An isoleucine in a helix of the target, a uracil-DNA glycosylase from an unclassified Campylobacter, sat where a nanobody's framework and binding loops converged. All structures here were modelled, and every effect on binding came from scoring the predicted interface rather than from measurement.

Target sequence: MTKSQIYRLYCYRAFGYKYVDEGFLLEDYDIWFDDLDKLKKELKFCNLCELCKTRNNVLIPSGNENAKIMIVFESPGFSADKNATAYNGQLGEKFFEIFEEVVGVSVKECYTTFLMKCRIPQNRKIDRNLLLKCAPYLSDEIRILKPKAVLSFGELCAKVLLRNDNLPSLDIIHGSLFKDSGITYIPTFGVNFLLSNPSRIDDFKSDLEKIKQSL

Starting nanobody: QVQLVESGGGLVQTGGSLRLSCAASGRTSSINKMGWFRQAPGKEREFVSSINWSDGSAFYANSVKGRFTISRDNAKNTVYLQMNSLKAEDTAVYYCAALPVIEISSVSNRGLLYWGQGTQVTVSS

Residues are numbered sequentially along each chain, not by an antibody scheme. That isoleucine, Ile172, lay against the binder's Phe37 and Leu113, while Lys33 hydrogen-bonded to its backbone. CDR3 ran along the target's Phe178–Asp180 strand and Asn164–Pro168 loop, and CDR2 faced the helix bearing Ser206 and Lys210. This nanobody was the first lead.

Design 1 combined Glu103Arg, Asn109Asp and Leu113Phe in CDR3 and was predicted to bind far worse. Asn109 had hydrogen-bonded to the target's Asp165 backbone, and Leu113 had rested on Pro168 and Ile172. An acid beside Asp165 or a bulkier ring could have disturbed these, but the variant could not be placed reliably.

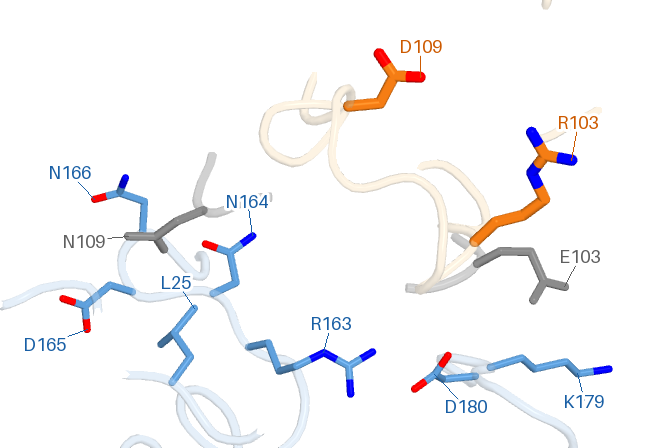
Asn109Asp and Glu103Arg laid onto the earlier pose near Asp165, Asn166 and Lys179, with old side chains gray, new ones orange and target residues blue. Throughout, dashed lines are the polar contacts of just the one model drawn; the text follows the consensus of the predictions, so the two can differ.

Design 2, Asn32Asp in CDR1, gave a large predicted gain and became the current lead. The asparagine had only grazed the target's Ser176 and Leu177. The aspartate hydrogen-bonded to the Leu177 backbone and formed a salt bridge with Lys210, while the binder's Asp55 lost its own. Ile102 added a backbone bond to Leu177, and Leu112 reached Phe178. The charge probably helped seat the loops.

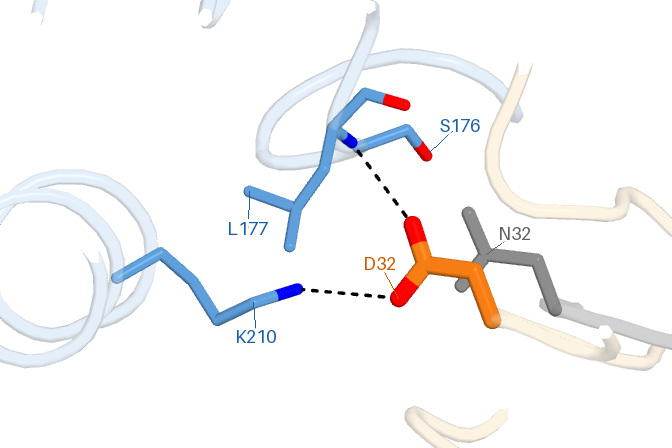
Asn32Asp with target Ser176, Leu177 and Lys210.

Design 3 carried Asp32Ser, Asn52Gln and Ser57Arg, and predicted affinity was lower. In CDR2, Gln52 hydrogen-bonded to the target's Lys210 and Arg57 to Ser206, but Ser32 held no lasting contact. The new bonds apparently did not make up for the aspartate.

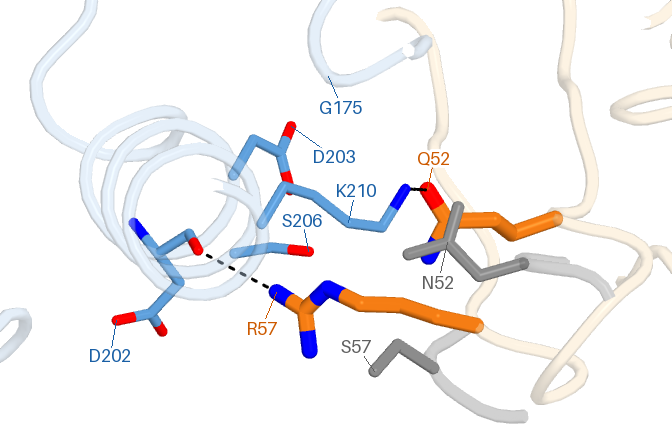
Ser57Arg and Asn52Gln near target Asp203, Ser206 and Lys210.

Design 4, with Asn52Phe, Val107Thr and Arg110Ser, was favored by the calculation and became the current lead. Asn52 had hardly reached the target, whereas the phenyl ring covered Gly175, Ser176 and Lys210. Thr107 stayed clear and Ser110 only brushed Asn166, though neighbouring Asn109 settled closer to that loop. Asp32 exchanged its Leu177 and Lys210 contacts for a bond to Ser176. The added burial was a plausible cause, but no edit was isolated.

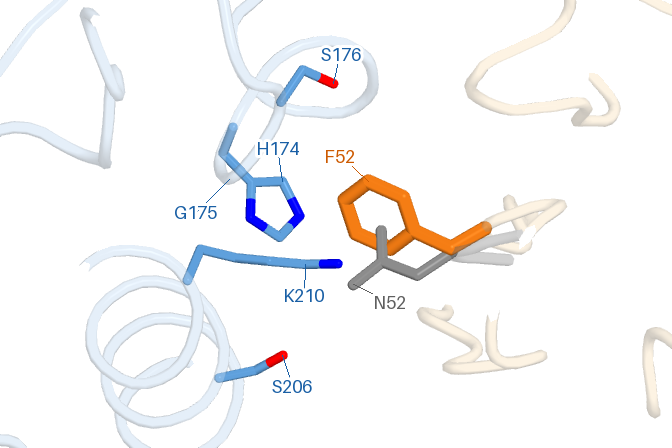
Asn52Phe with target Gly175, Ser176 and Lys210.

Design 5 introduced Ile104His, Gly111Met and Leu113Tyr, for a large predicted loss. No dependable pose emerged. Ile104 had filled a pocket formed by the target's Leu162, Phe178, Lys179, Asp180 and Tyr185, which a polar ring might suit poorly, although the other edits also added bulk near Pro168.

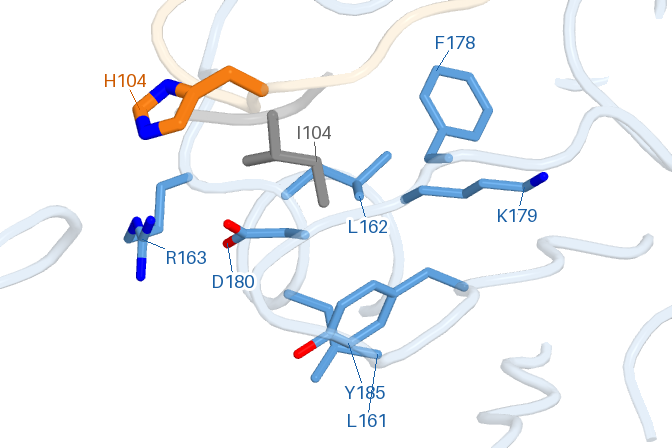
Ile104His with target Leu162, Phe178 and Tyr185.

Design 6, made of Ser50His, Ile104Trp and Asn109Val, was strongly disfavored by the calculation, and its placement was uncertain. Tryptophan may have been too big for the pocket, valine could not make Asn109's side-chain hydrogen bonds, and histidine enlarged a position close to the target's Asp171 and Ile172.

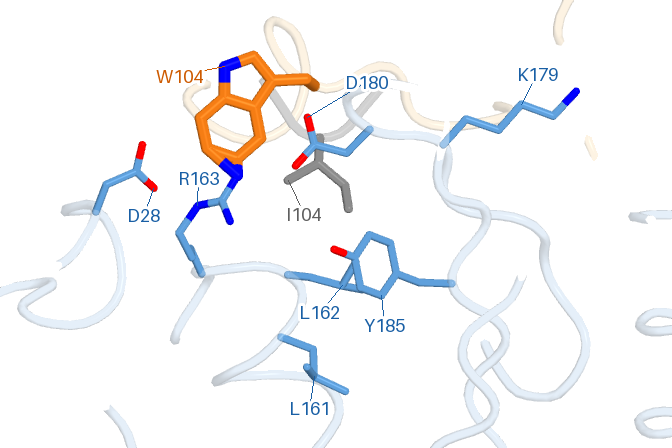
Ile104Trp with target Leu162, Asp180 and Tyr185.

Design 7 paired Ser110Arg with Leu112Asn and Leu113Met and was predicted to bind much worse. Met113 kept the leucine's contacts, but Asn112 left the target's Pro168, and Asn109 lost its hold on Asp165. Arg110 approached the like-charged Arg163. Since earlier leads had tolerated Arg110, the lost nonpolar cover on Pro168 seemed the likelier cost.

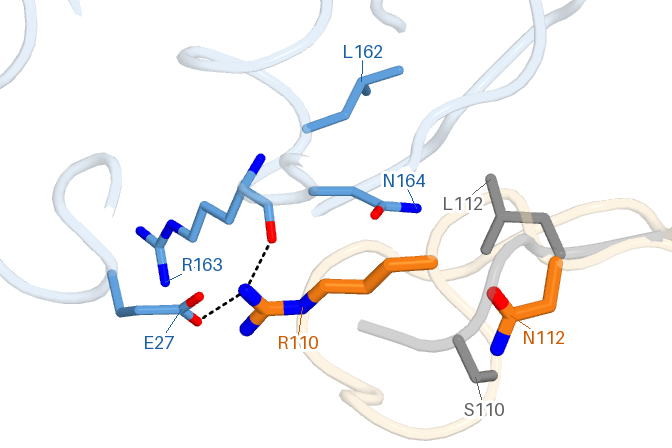
Ser110Arg and Leu112Asn near target Arg163 and Asn164, with the old binder laid onto the new pose.

Design 8 made the single CDR2 edit Phe59Met, and predicted affinity fell sharply. The ring had spanned the target's His174, Asp203 and Ser206, while methionine touched only His174. The framework's Asn62 also lost its bond to Ser199. A broad, rigid side chain appeared to brace this side of the interface.

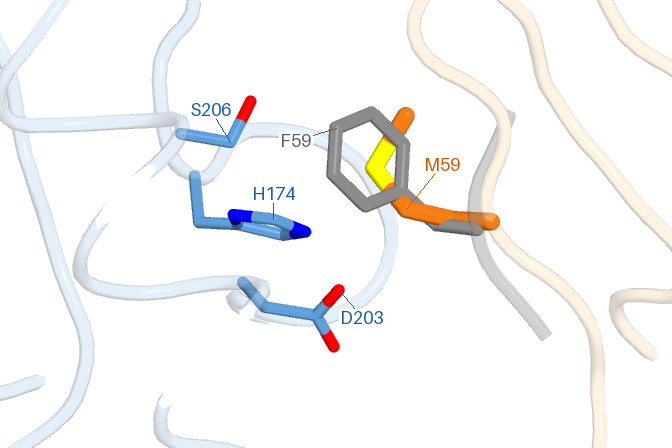
Phe59Met with target His174, Asp203 and Ser206.

Design 9 tried Asp32Tyr, Lys33Tyr and Asp55Glu, and the result was a heavy predicted loss. The model found no convincing arrangement. Lys33 had donated hydrogen bonds to the backbone of the target's Ile172 and His174, a job tyrosine would be unlikely to reproduce, and the acid at binder position 32 was gone too.

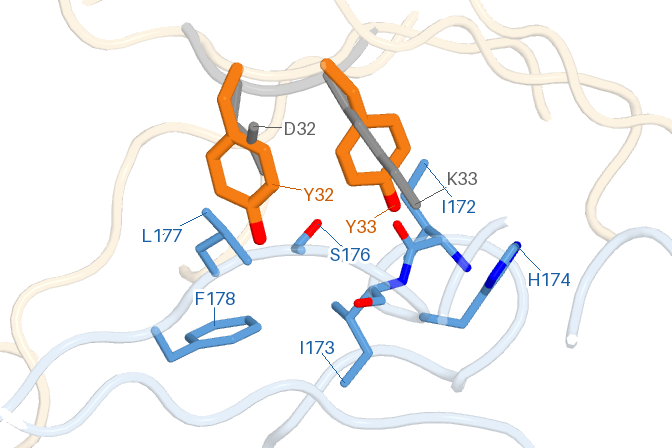
Lys33Tyr and Asp32Tyr laid onto the earlier pose near target Ile172, His174 and Ser176.

Design 10, with Ser29Asp, Met34Ile and Ile102Val, was predicted to bind better and became the current lead. Neither CDR1 position engaged the target steadily, before or after. Val102, like the isoleucine, lay against Phe178 and bonded backbone to backbone with Lys179. The contacts did not explain the gain.

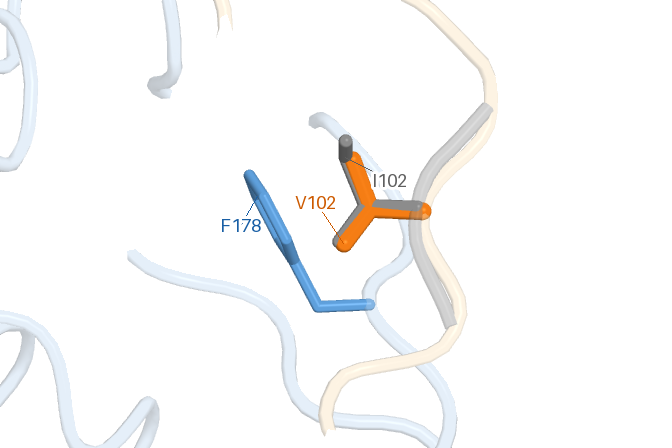
Ile102Val with target Phe178.

Design 11 combined Phe52Thr, Phe59Gln and Gly111Leu, and predicted affinity was far lower. It yielded no trustworthy pose. Both CDR2 rings had given way to smaller polar groups, and design 8 suggested that losing Phe59 could alone account for much of the drop.

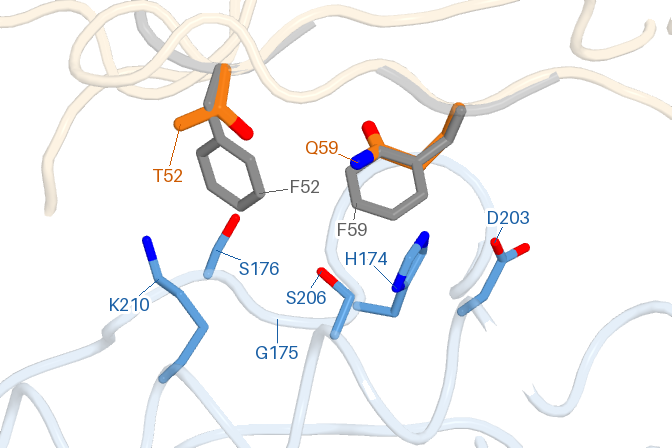
Phe59Gln and Phe52Thr laid onto the earlier pose near target His174, Ser206 and Lys210.

Design 12 brought Asp32Glu, Leu99Met and Ile104Ser, and the calculation disfavored it. Glu32 reached the target's Leu177 backbone, and Met99 extended from Ile173 to Ser176 and Phe178. Ser104 kept the backbone bond to Lys179 but vacated the pocket, which probably outweighed those additions.

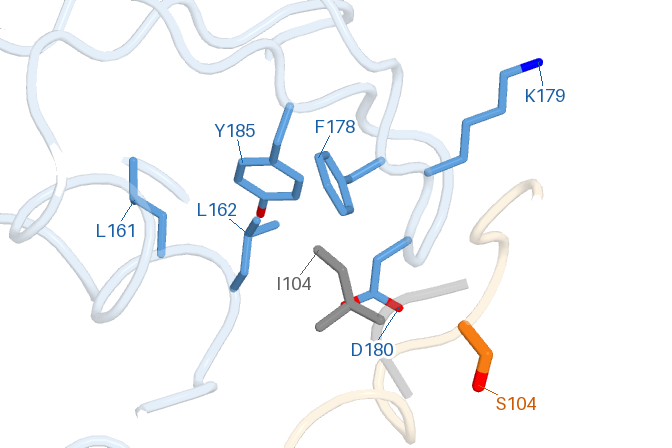
Ile104Ser with target Leu162, Phe178, Lys179 and Tyr185.

Design 13, carrying Ile104Val, Ser105His and Asn109Val, showed a predicted loss. Val104 still met the target's Leu162 and Phe178 but fell short of Asp180 and Tyr185. His105 stayed peripheral, and Val109 gave up the bonds to Asp165 and Asn166. Either valine could have been responsible.

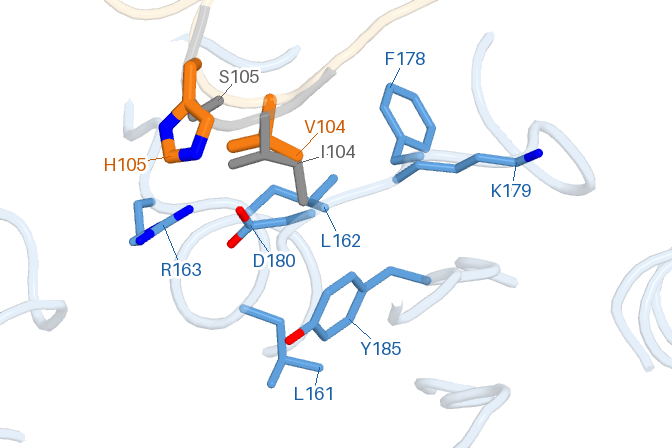
Ile104Val and Ser105His near target Leu162, Phe178, Asp180 and Tyr185.

Design 14 tested Gly111Leu alone and was predicted to bind worse. Where glycine had only skirted the target, leucine pressed against Leu167, Pro168 and Phe178. However, Asn109 lost hydrogen bonds to Asp165 and Asn166, and Val102 lost its bond to Lys179. CDR3 seemed to need glycine's small size or flexibility to lie properly.

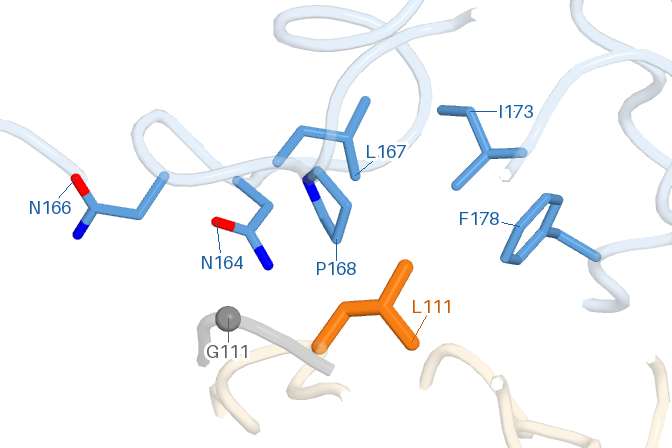
Gly111Leu with target Leu167, Pro168 and Phe178.

Design 15 used Gly35Tyr, Glu103Tyr and Gly111Asn and was heavily disfavored in the calculation. Tyr35 gained contact with the target's Ile172 and Tyr103 with Lys179, while Asn111 found no partner. Meanwhile the framework's Phe47 left Asp171 and Asn62 left Ser199. Filling the glycine positions may have shifted the whole binder.

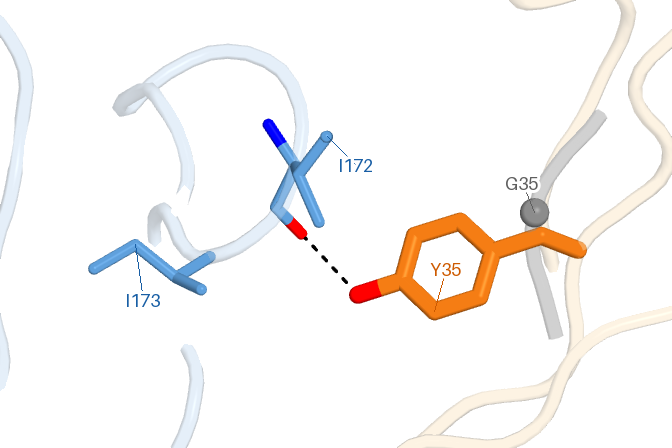
Gly35Tyr with target Ile172 and Ile173.

Design 16, Phe52Arg, left predicted affinity about the same. Arginine gave up the target's Gly175 and Ser176 but still lay along Lys210, despite their like charges, so a ring was evidently not essential. Val102 lost its bond to Lys179 here too, suggesting that this bond alone had not decided design 14.

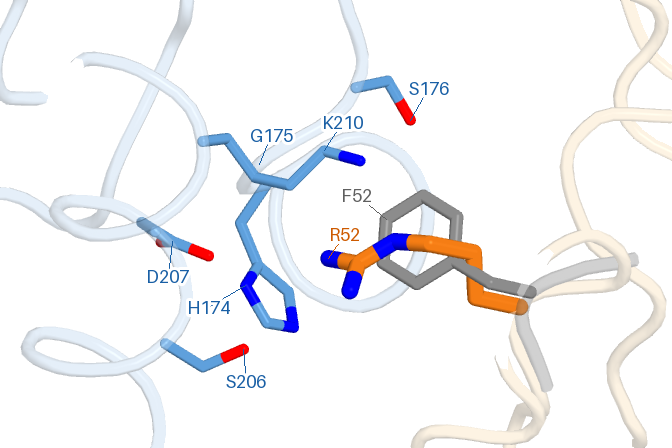
Phe52Arg with target Gly175, Ser176 and Lys210.

Design 17, Phe52Tyr, was essentially neutral in the calculation. Tyrosine traded the phenyl ring's nonpolar contacts for hydrogen bonds to the target's Lys210 and the backbone of His174 and Gly175. These perhaps only repaid the cost of stripping water from the hydroxyl, and the current lead kept Phe52.

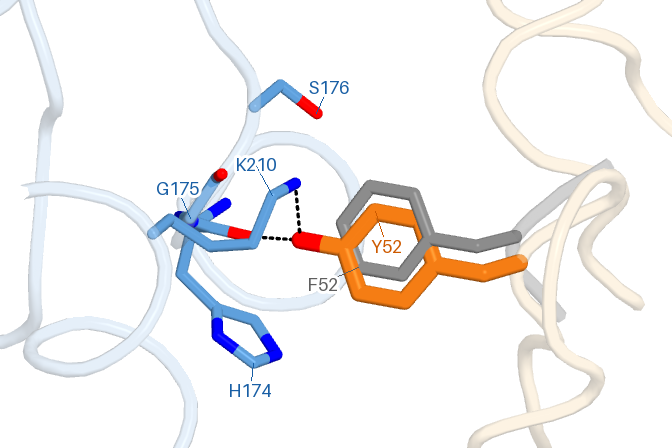
Phe52Tyr with target His174, Gly175 and Lys210.

The best overall was design 10, which carried Ser29Asp, Asn32Asp, Met34Ile, Asn52Phe, Ile102Val, Val107Thr and Arg110Ser. Its interface was modelled with confidence, and it was predicted to bind far better than the starting nanobody.

Final sequence: QVQLVESGGGLVQTGGSLRLSCAASGRTDSIDKIGWFRQAPGKEREFVSSIFWSDGSAFYANSVKGRFTISRDNAKNTVYLQMNSLKAEDTAVYYCAALPVVEISSTSNSGLLYWGQGTQVTVSS

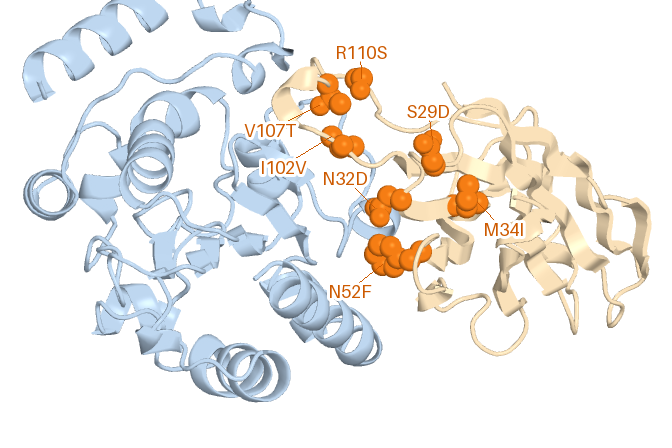
The whole final complex, with the target pale blue, the binder pale orange and side chains that differ from the start as orange spheres.

For this target, the predictions favored aspartate at binder position 32 beside Ser176, phenylalanine at 59 across His174, Asp203 and Ser206, and glycine at 111, each supported by a single edit. Position 52, facing Lys210, accepted phenylalanine, tyrosine or arginine about equally. Combined edits pointed, less firmly, to Ile104 filling the pocket between Leu162, Phe178 and Tyr185, Val102 beside Phe178, Lys33 and Asn109 bonding to the target's backbone, and leucines at 112 and 113 covering Pro168 and Ile172. The predictions argued against resizing the side chain at 104, replacing the ring at 59, or adding bulk at 35 and 111, where new contacts came with the loss of established ones.